The antibody Fv in this series covered a largely helical surface of HypA, a bacterial hydrogenase maturation factor. One helix offered a glutamate followed by a run of leucines and small residues. A second helix led into a loop with an arginine and accessible backbone, so the site mixed nonpolar side chains, charges and main-chain hydrogen-bonding groups.

HypA sequence: MHEASITESLLSLALEKATEAQAKKIISINLVVGELSGVVGDCVQFYFDAISRGTIADGAKLCFETKPTQIRCRKCQSVFTPADHEWSCPQCHETSVEIVTGRECYMESIEVE

Starting Fv: VH: QVQLQESGPGLVKPSETLSLTCTVSGFTVNPYMMHWVRQAPGKGLEWLGVIQYNGDTTYNTPFTSRLTISVDTSKNQFSLKLSSVTAADTAVYYCARSLPPRFDHWGQGTLVTVSS VL: EIVLTQSPDFQSVTPKEKVTITCRASQSLGSTLHWYQQKPDQSPKLLIKHASTLQSGIPSRFSGSGSGTDFTLTINSLEAEDAATYYCQQEHLMIWTFGQGTKLEIK

Predicted structure:
């Protein structure tokens, strides 16, 4: 399960950062996820609730900021948002593109007591 | 790197209290769940109990009247006390850390023999 | 309390052969079943988490499968270093339990 593996890494990182801050409890965790990351926020929260039990992260709320997909045409360097499953450059119709945003998956910050 | 190390007397007399300490490095005990597990010679693993971040403990049913698990955050240690021991309590004792629902790190284990 | 029953208790095996170890739970676990390897005079080592996810650093010859009440650990080409005792483990309502263990020896 991809969400379970991501969630375990998230919990470990959050516990490490809270320990460095000498926090008594983690209240919330702010995450940045791209549309292309494959991360389903409700699934991550579900697994997080299960694996955080008994730790200082028990009951912490996960807050997700979603980053939209932007891609760049390798030919003309135009940056555009792809429409549904269409990734061709709208200016030059080139299909060789690179992803600029939309693959993010990281912990931005935590709120602690 | 995460390490756990058990320490304490290797020989305990019957009816006395078995007392062990787990010293950890590479992490602090406070945010995690910490466990004691034992293994009698030639036998399988037996979970004894856990202490949570907030000090709440859960003990395996046979041990509820004899087992105490506690933590000393200032020393980054947690401990086990098992009262009224008999020869049946002779085992290798492990401390372990979990990220539920599994154990991710174990100590080396220490043999405690209960004998007159 | 959930009881975990492993089979077989003991198996003598030849290198390069495929080995299958089973764990049966007294109640459904979904996929929340984990496997450990314990070599003689060593502490247990996590092999498989959540029934089928290989722990980092574990050789790809190990695999896990199953859900509900029936779980399997497979070693697809046994090596001599795999001689050890294997345990399944679960947690439910803050109670951790292990299977009784399966000992593998090399012929």
């Amino acid at each position: 399960m991809h969400e379970a593996s991501i969630t375990e890494s998230l919990l470990s990182l959050a516990l490490e950062k809270a320990t460095e801050a000498q926090a008594k409890k983690i209240i919330s965790i702010n995450l940045v996820v791209g549309e292309l990351s494959g991360v389903v926020g409700d699934c991550v929260q579900f697994y997080f609730d299960a694996i955080s039990r008994g730790t200082i992260a028990d009951g912490a709320k996960l807050c997700f900021e979603t980053k939209p997909t932007q891609i760049r045409c390798r030919k003309c360097q135009s940056v555009f948002t792809p429409a549904d499953h269409e990734w061709s450059c709208p200016q030059c119709h080139e299909t060789s593109v690179e992803i600029v945003t939309g693959r993010e998956c990281y912990m931005e910050s935590i709120e602690v007591e | 790197q995460v390490q756990l190390q058990e320490s304490g007397p290797g020989l305990v007399k019957p009816s006395e209290t078995l007392s062990l300490t787990c010293t950890v490095s590479g992490f602090t005990v406070n945010p995690y769940m910490m466990h004691w597990v034992r293994q009698a010679p030639g036998k399988g693993l037996e979970w004894l109990g856990v202490i949570q971040y907030n000090g709440d403990t859960t003990y395996n049913t046979p041990f509820t009247s004899r087992l105490t698990i506690s933590v000393d955050t200032s020393k980054n240690q947690f401990s086990l006390k098992l009262s009224s021991v008999t020869a049946a309590d002779t085992a290798v004792y492990y401390c372990a850390r979990s990220l539920p629902p599994r154990f991710d790190h174990w100590g080396q284990g220490t043999l405690v023999t209960v004998s007159s | 309390e959930i009881v975990l029953t492993q089979s077989p208790d003991f198996q003598s095996v030849t290198p390069k052969e495929k080995v299958t170890i089973t764990c049966r739970a007294s109640q459904s676990l979904g996929s929340t079943l984990h496997w450990y390897q314990q070599k003689p005079d060593q502490s247990p080592k996590l092999l498989i988490k959540h029934a089928s996810t290989l722990q980092s650093g574990i050789p790809s010859r190990f695999s896990g499968s199953g859900s509900g009440t029936d779980f399997t650990l497979t070693i697809n080409s046994l090596e001599a270093e795999d001689a050890a005792t294997y345990y399944c483990q679960q947690e439910h309502l803050m109670i951790w339990t292990f299977g009784q263990g399966t000992k593998l020896e090399i012929k």

All structures and binding effects described here were predicted by computation, and none was measured. Binder residues carry the prefix HC (heavy chain) or LC (light chain), and unprefixed residues belong to HypA. Numbering runs sequentially along each chain.

In the starting model, the first two heavy-chain loops lay against Leu15, Thr19, Lys25 and the stretch from Arg53 to Ile56. The third reached Glu8, Leu11 and Ile51, while the light chain met Glu8 and Arg53. This design served as the first lead.

## Round 1: HC 28 and 102

HC p.Thr28Gln/p.Arg102Ile left predicted binding essentially unchanged. HC Gln28 rested on Thr19 as the threonine had. HC Ile102 gave up the arginine's salt bridge to Glu8, and LC His50 lost its hydrogen bond to the same residue. These links therefore seemed dispensable here, unless the glutamine compensated. The starting design remained the current lead.

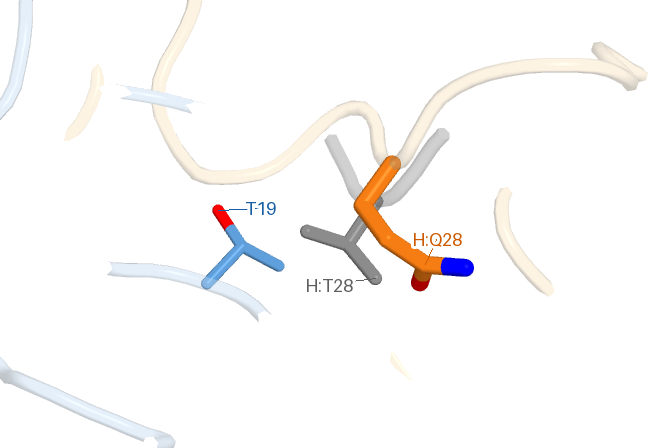
HC p.Thr28Gln is shown beside Thr19, with the old side chain gray, the new one orange and the target blue. Each close-up shows one of several predicted models, with close polar atoms joined by dashes; the description keeps to bonds found in a majority of the models.

## Round 2: HC 31 and 52

HC p.Pro31Tyr/p.Gln52Arg produced a large predicted gain. HC Tyr31 kept the proline's packing and main-chain hydrogen bond with Ile56. It also lay against Ala18, Thr19 and Ala23 and hydrogen-bonded to the backbone of both alanines, while HC Thr28 lost contact with Thr19. HC Arg52 touched Gly54 much as the glutamine had.

The tyrosine's longer reach was the likelier cause, although the mutations were not tested separately. Both were carried forward.

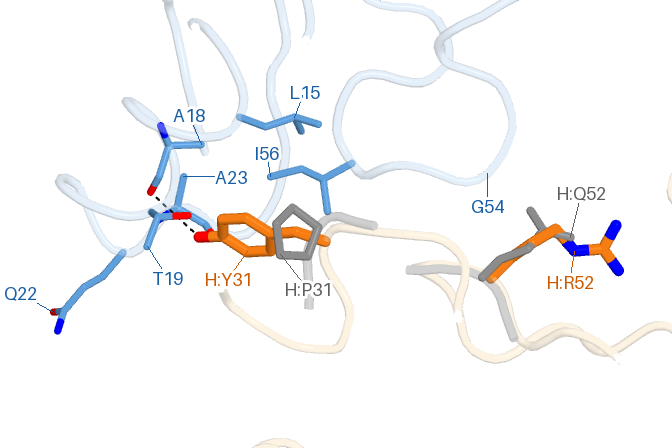
HC p.Pro31Tyr/p.Gln52Arg appears with target Ala18, Thr19, Ala23, Gly54 and Ile56.

## Round 3: HC 33 and 102

With HC p.Met33Gln/p.Arg102Tyr, predicted binding was reduced. HC Gln33 stayed on Gly54 and added a hydrogen bond to the Arg53 backbone. HC Tyr102 replaced the Glu8 salt bridge with a hydrogen bond and packing. The new bonds may not have repaid the cost of stripping water from polar groups. Neither mutation was kept.

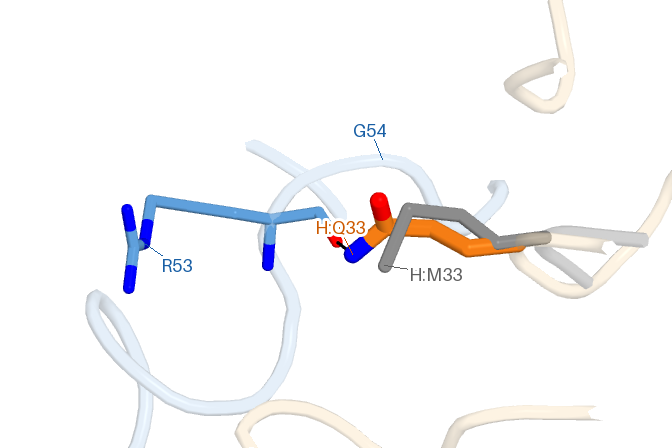
HC p.Met33Gln is drawn next to target Arg53 and Gly54.

## Round 4: HC 53 and LC 91

HC p.Tyr53Phe/LC p.Glu91Thr was predicted to destabilize the complex severely, and no reliable binding arrangement emerged. In the current lead, which stayed in place, HC Tyr53 lay across Lys25, Gly54, Thr55 and Ile56, and LC Glu91 formed a salt bridge with Arg53. Phenylalanine preserved the ring whereas threonine removed the charge, making the light-chain mutation the stronger suspect.

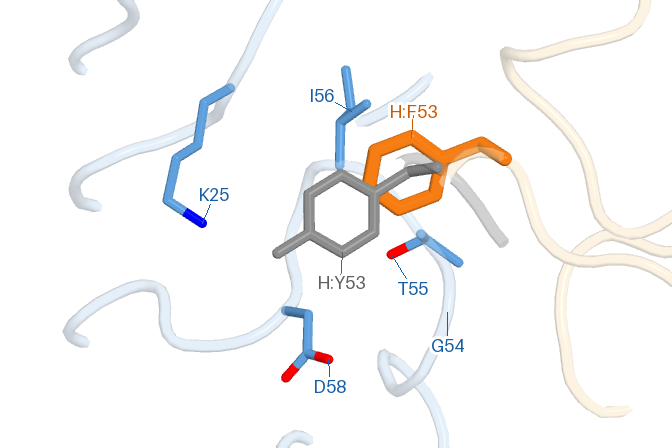
HC p.Tyr53Phe is shown with target Lys25, Gly54, Thr55 and Ile56.

## Round 5: HC 31 and 32, LC 50

A large predicted loss followed HC p.Tyr31Trp/p.Tyr32His/LC p.His50Lys, and the variant was dropped. Its placement was too uncertain to assign contacts. The mutations removed the hydroxyl of HC Tyr31, put a more polar ring where HC Tyr32 had met Leu15, and replaced the histidine bonded to Glu8 and Tyr47. Any of these could have contributed.

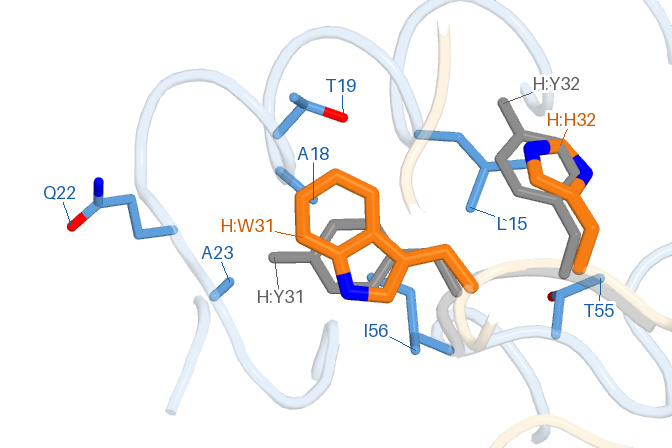
HC p.Tyr31Trp/p.Tyr32His appears near target Leu15, Ala18, Thr19, Ala23 and Ile56.

## Round 6: HC 32, 33 and 99

HC p.Tyr32Trp/p.Met33Gln/p.Leu99Asn was predicted to diminish binding sharply, leaving no trustworthy model of the complex. The original side chains had contacted Leu15, Gly54 and Leu11, respectively. Extra bulk beside one target leucine and a polar amide beside the other may have suited this nonpolar patch poorly. The current lead was retained.

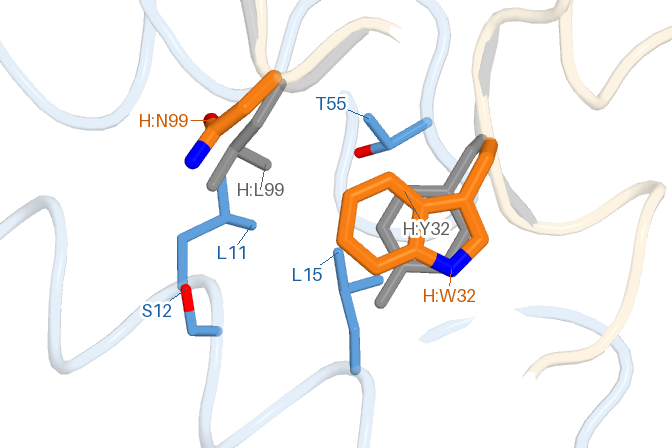
HC p.Tyr32Trp/p.Leu99Asn is overlaid on the earlier design's pose, beside target Leu11, Ser12, Leu15 and Thr55.

## Round 7: HC 32 and 101

Predicted binding was improved by HC p.Tyr32Leu/p.Pro101Met. HC Leu32 held on to Leu15 and added Thr55. HC Met101 settled against Arg53, whereas the proline had made no lasting contact. Nearby, HC Leu99 gained Leu15 and HC Pro100 gained Glu8, though LC Lys49 lost its salt bridge to Glu8.

A flexible methionine can lie along an arginine's hydrocarbon stem, and broader packing plausibly explained the gain. This variant became the current lead.

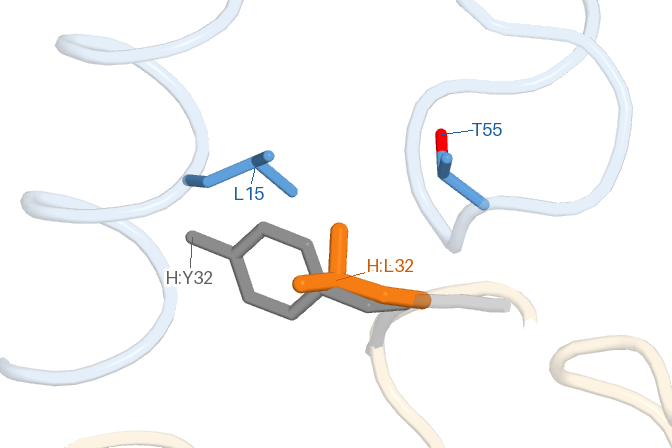
HC p.Tyr32Leu is drawn with target Leu15 and Thr55.

## Round 8: HC 101 and 102

HC p.Met101Pro/p.Arg102Tyr greatly reduced predicted binding and was not kept. Restoring proline removed the packing against Arg53, and tyrosine again traded the Glu8 salt bridge for a hydrogen bond. HC Leu99 left Leu15, although HC Tyr31 reached it and LC Lys49 regained Glu8. The drop exceeded that of round 3, which shared the tyrosine, suggesting that HC Met101 mattered.

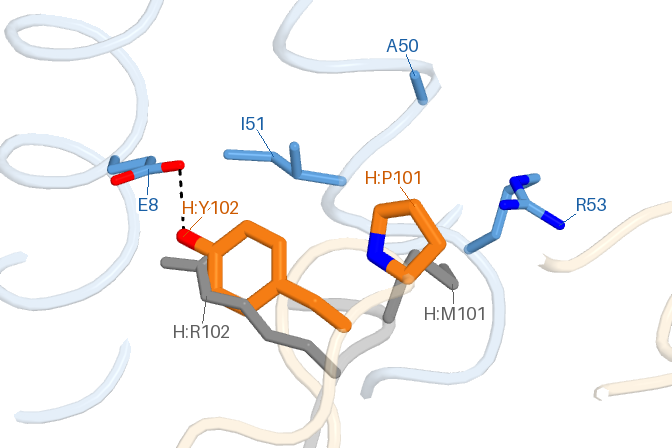
HC p.Met101Pro/p.Arg102Tyr is shown with target Glu8, Ala50, Ile51 and Arg53.

## Round 9: HC 53 and LC 91

HC p.Tyr53Asp/LC p.Glu91Arg brought a steep predicted loss. No dependable structure resulted, so only the old contacts offered an explanation. Aspartate removed the ring spanning Lys25 and the target loop, and arginine put a positive charge where a glutamate had paired with Arg53. Lost packing and repulsion were both plausible, and the current lead stood.

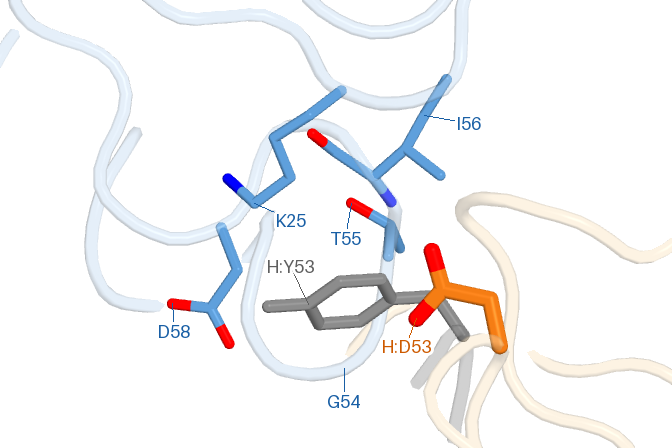
HC p.Tyr53Asp is superimposed on the earlier design's pose, near target Lys25, Gly54, Thr55, Ile56 and Asp58.

## Round 10: HC 30, 31 and 32

After HC p.Asn30Gly/p.Tyr31Phe/p.Leu32Val, predicted binding was about the same. HC 30 only grazed Ile56 in either form. HC Phe31 retained Ala18, Thr19 and Ile56 but lost Ala23 and the hydrogen bonds to the alanine backbones. HC Val32 kept Thr55 but fell short of Leu15. The tyrosine hydroxyl thus appeared nonessential, and the current lead did not change.

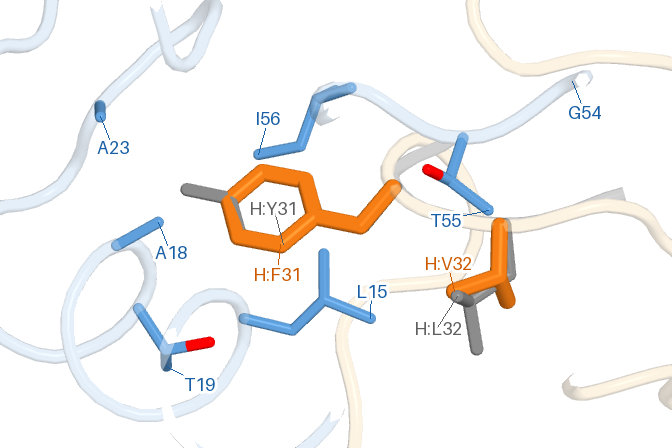
HC p.Tyr31Phe/p.Leu32Val appears with target Leu15, Ala18, Thr19, Ala23, Thr55 and Ile56.

## Round 11: HC 31 and 32

HC p.Tyr31Met/p.Leu32Tyr was predicted to be roughly neutral and was not adopted. HC Met31 lost the bonds to the alanine backbones but still covered Ala18, Thr19 and Ile56, and added Gln22. HC Tyr32 touched Leu15 without Thr55, while HC Leu99 picked up Ser12. Tolerance of the restored tyrosine hinted that round 7 had owed much to HC Met101.

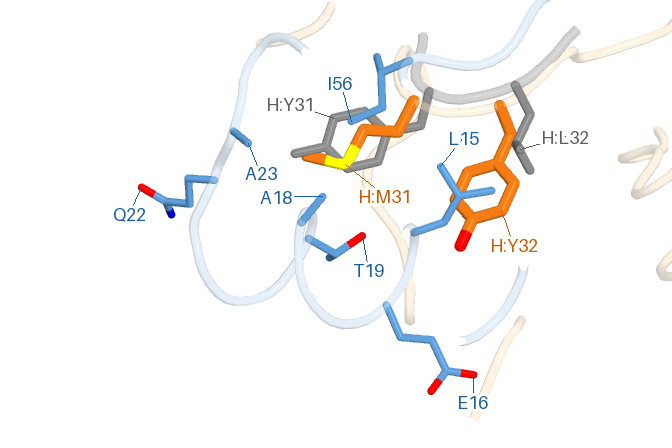
HC p.Tyr31Met/p.Leu32Tyr is drawn beside target Leu15, Ala18, Thr19, Gln22 and Ile56.

## Round 12: HC 52 and 102

HC p.Arg52Glu/p.Arg102Asn was predicted to diminish binding. HC Glu52 still met Gly54, but HC Asn102 let go of Glu8. LC Lys49 recovered its Glu8 salt bridge, and HC Leu32 slipped off Leu15. Since removing HC Arg102 had been tolerated in round 1, the new negative charge in the vicinity of Asp58 was a possible cause. Both mutations were discarded.

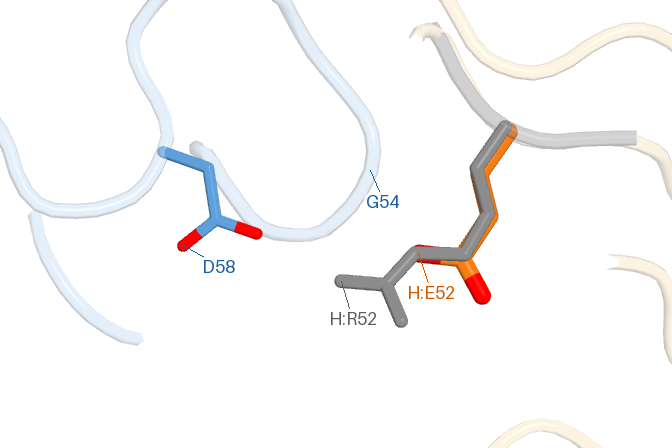
HC p.Arg52Glu is shown with target Gly54 and Asp58.

## Round 13: HC 31 and 101

Predicted binding fell sharply with HC p.Tyr31Ser/p.Met101Tyr, and the Fv could not be placed with confidence. Serine was probably too small to span Ala18, Thr19 and Ile56, and a rigid ring may have fitted Arg53 less well than methionine. These effects could not be separated. The current lead was kept.

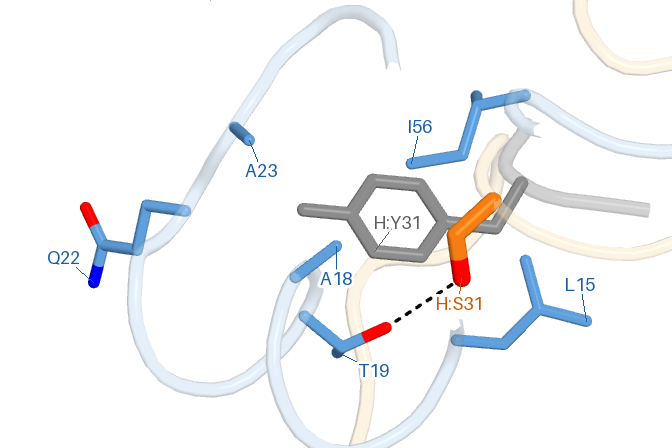
HC p.Tyr31Ser appears near target Ala18, Thr19, Ala23 and Ile56.

## Round 14: HC 31 and 32, LC 94

HC p.Tyr31His/p.Leu32Ile/LC p.Met94Phe was predicted to boost binding. HC His31 kept packing against Ala18 and Ile56 and hydrogen bonds to the Ala23 and Ile56 backbones. It gave up the tyrosine's other contacts, including Thr19, which now hydrogen-bonded to HC Thr28. HC Ile32 retained Leu15 and Thr55, and LC Phe94 took over the methionine's contact with Arg53. LC Lys49 regained Glu8, while HC Met33 lost Arg53.

An aromatic face can interact favorably with arginine, but no single mutation could be credited. All three entered the current lead.

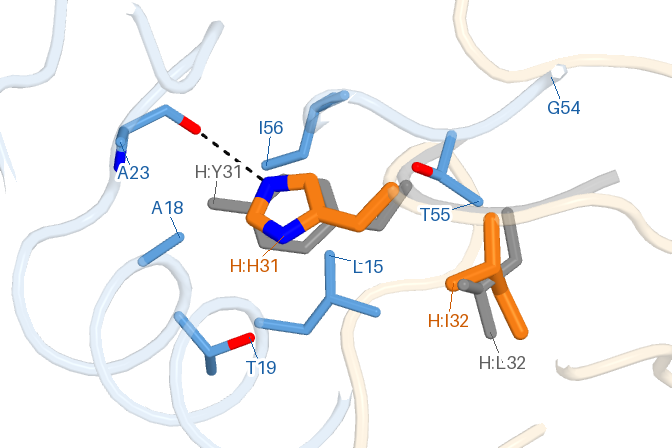
HC p.Tyr31His/p.Leu32Ile is drawn with target Leu15, Ala18, Thr19, Ala23, Thr55 and Ile56.

## Round 15: HC 32 and 53

HC p.Ile32Phe/p.Tyr53Arg was predicted to destabilize the complex strongly and was set aside. The model was too uncertain to show new contacts. HC 32 had previously accommodated a tyrosine against Leu15, so suspicion fell more on exchanging the flat ring of HC Tyr53 for a positive side chain near Lys25.

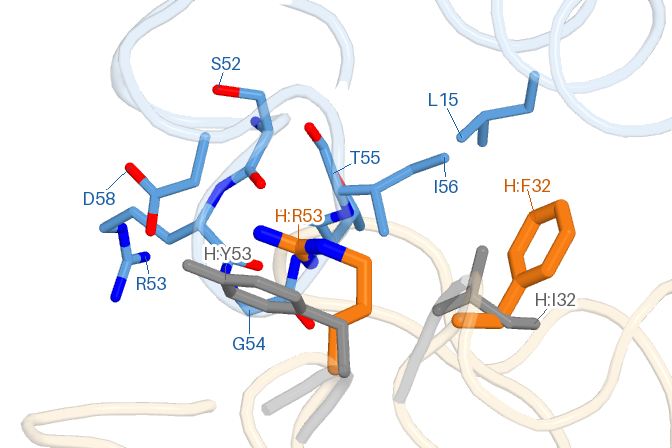
HC p.Ile32Phe/p.Tyr53Arg is laid over the earlier design's pose, with target Leu15, Arg53, Gly54, Thr55 and Ile56.

## Round 16: HC 52 and 53, LC 94

HC p.Arg52Glu/p.Tyr53His/LC p.Phe94Met gave a large predicted loss, with no credible bound geometry. It reversed a charge beside Gly54, put a smaller, more polar ring where the tyrosine had covered the target loop, and withdrew the aromatic partner of Arg53. The share of each was unresolved, and none was carried forward.

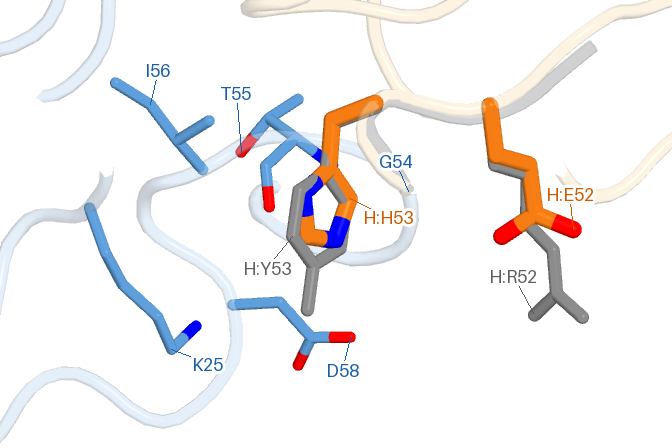
HC p.Arg52Glu/p.Tyr53His appears with target Lys25, Gly54, Thr55, Ile56 and Asp58.

## Round 17: HC 53 and LC 49

With HC p.Tyr53Phe/LC p.Lys49Asn, predicted binding was effectively unchanged, and so was the current lead. HC Phe53 reproduced the tyrosine's packing and its main-chain hydrogen bond with Gly54, while LC Asn49 lost the salt bridge to Glu8. Neither the hydroxyl nor that bridge seemed necessary, which strengthened the inference that losing LC Glu91 drove the result in round 4.

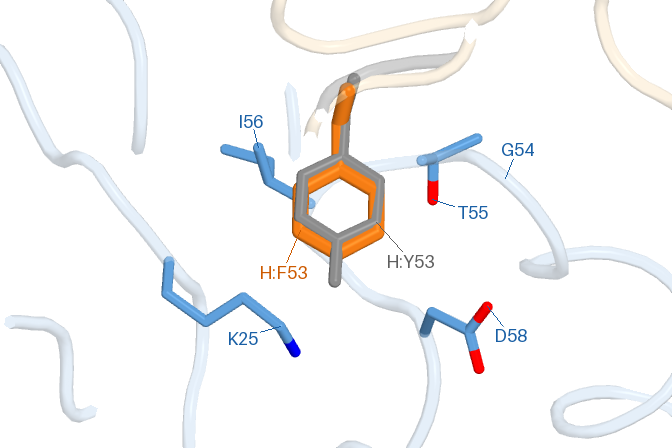
HC p.Tyr53Phe is shown beside target Lys25, Gly54, Thr55 and Ile56.

## The final lead and what HypA favored

The best design was that of round 14, with predicted binding greatly improved over the start. It carried HC p.Pro31His/p.Tyr32Ile/p.Gln52Arg/p.Pro101Met/LC p.Met94Phe, and its interface was modelled with confidence.

Final Fv: VH: QVQLQESGPGLVKPSETLSLTCTVSGFTVNHIMMHWVRQAPGKGLEWLGVIRYNGDTTYNTPFTSRLTISVDTSKNQFSLKLSSVTAADTAVYYCARSLPMRFDHWGQGTLVTVSS VL: EIVLTQSPDFQSVTPKEKVTITCRASQSLGSTLHWYQQKPDQSPKLLIKHASTLQSGIPSRFSGSGSGTDFTLTINSLEAEDAATYYCQQEHLFIWTFGQGTKLEIK

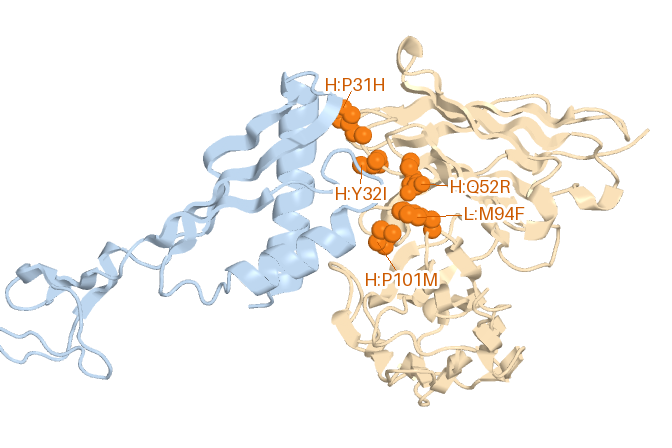
The whole final complex is shown with HypA pale blue, the binder pale orange and side chains that differ from the start as orange spheres.

The predictions favored a binder that gripped the backbone of Gly54 and Ile56 through HC 53 and HC 31, with packing around those bonds. Tyrosine or phenylalanine suited HC 53. HC 31 accepted histidine, tyrosine, phenylalanine or methionine, all long enough to reach Ala18. Nonpolar side chains at HC 32 and HC 99 covered Leu15 and Leu11, with some freedom of size at HC 32.

Around Arg53, the preferred arrangement combined the negative charge of LC Glu91 with packing from HC Met101 and LC Phe94. Individual salt bridges to Glu8 appeared more expendable, although no variant lacking HC Arg102 improved on its lead.

The predictions argued against removing or reversing the charge at LC 91, charged residues or histidine at HC 53, glutamate at HC 52, serine or tryptophan at HC 31, polar amides at HC 33 and HC 99, and tyrosine at HC 102. Each of these cautions came from combined mutations and so remained an inference.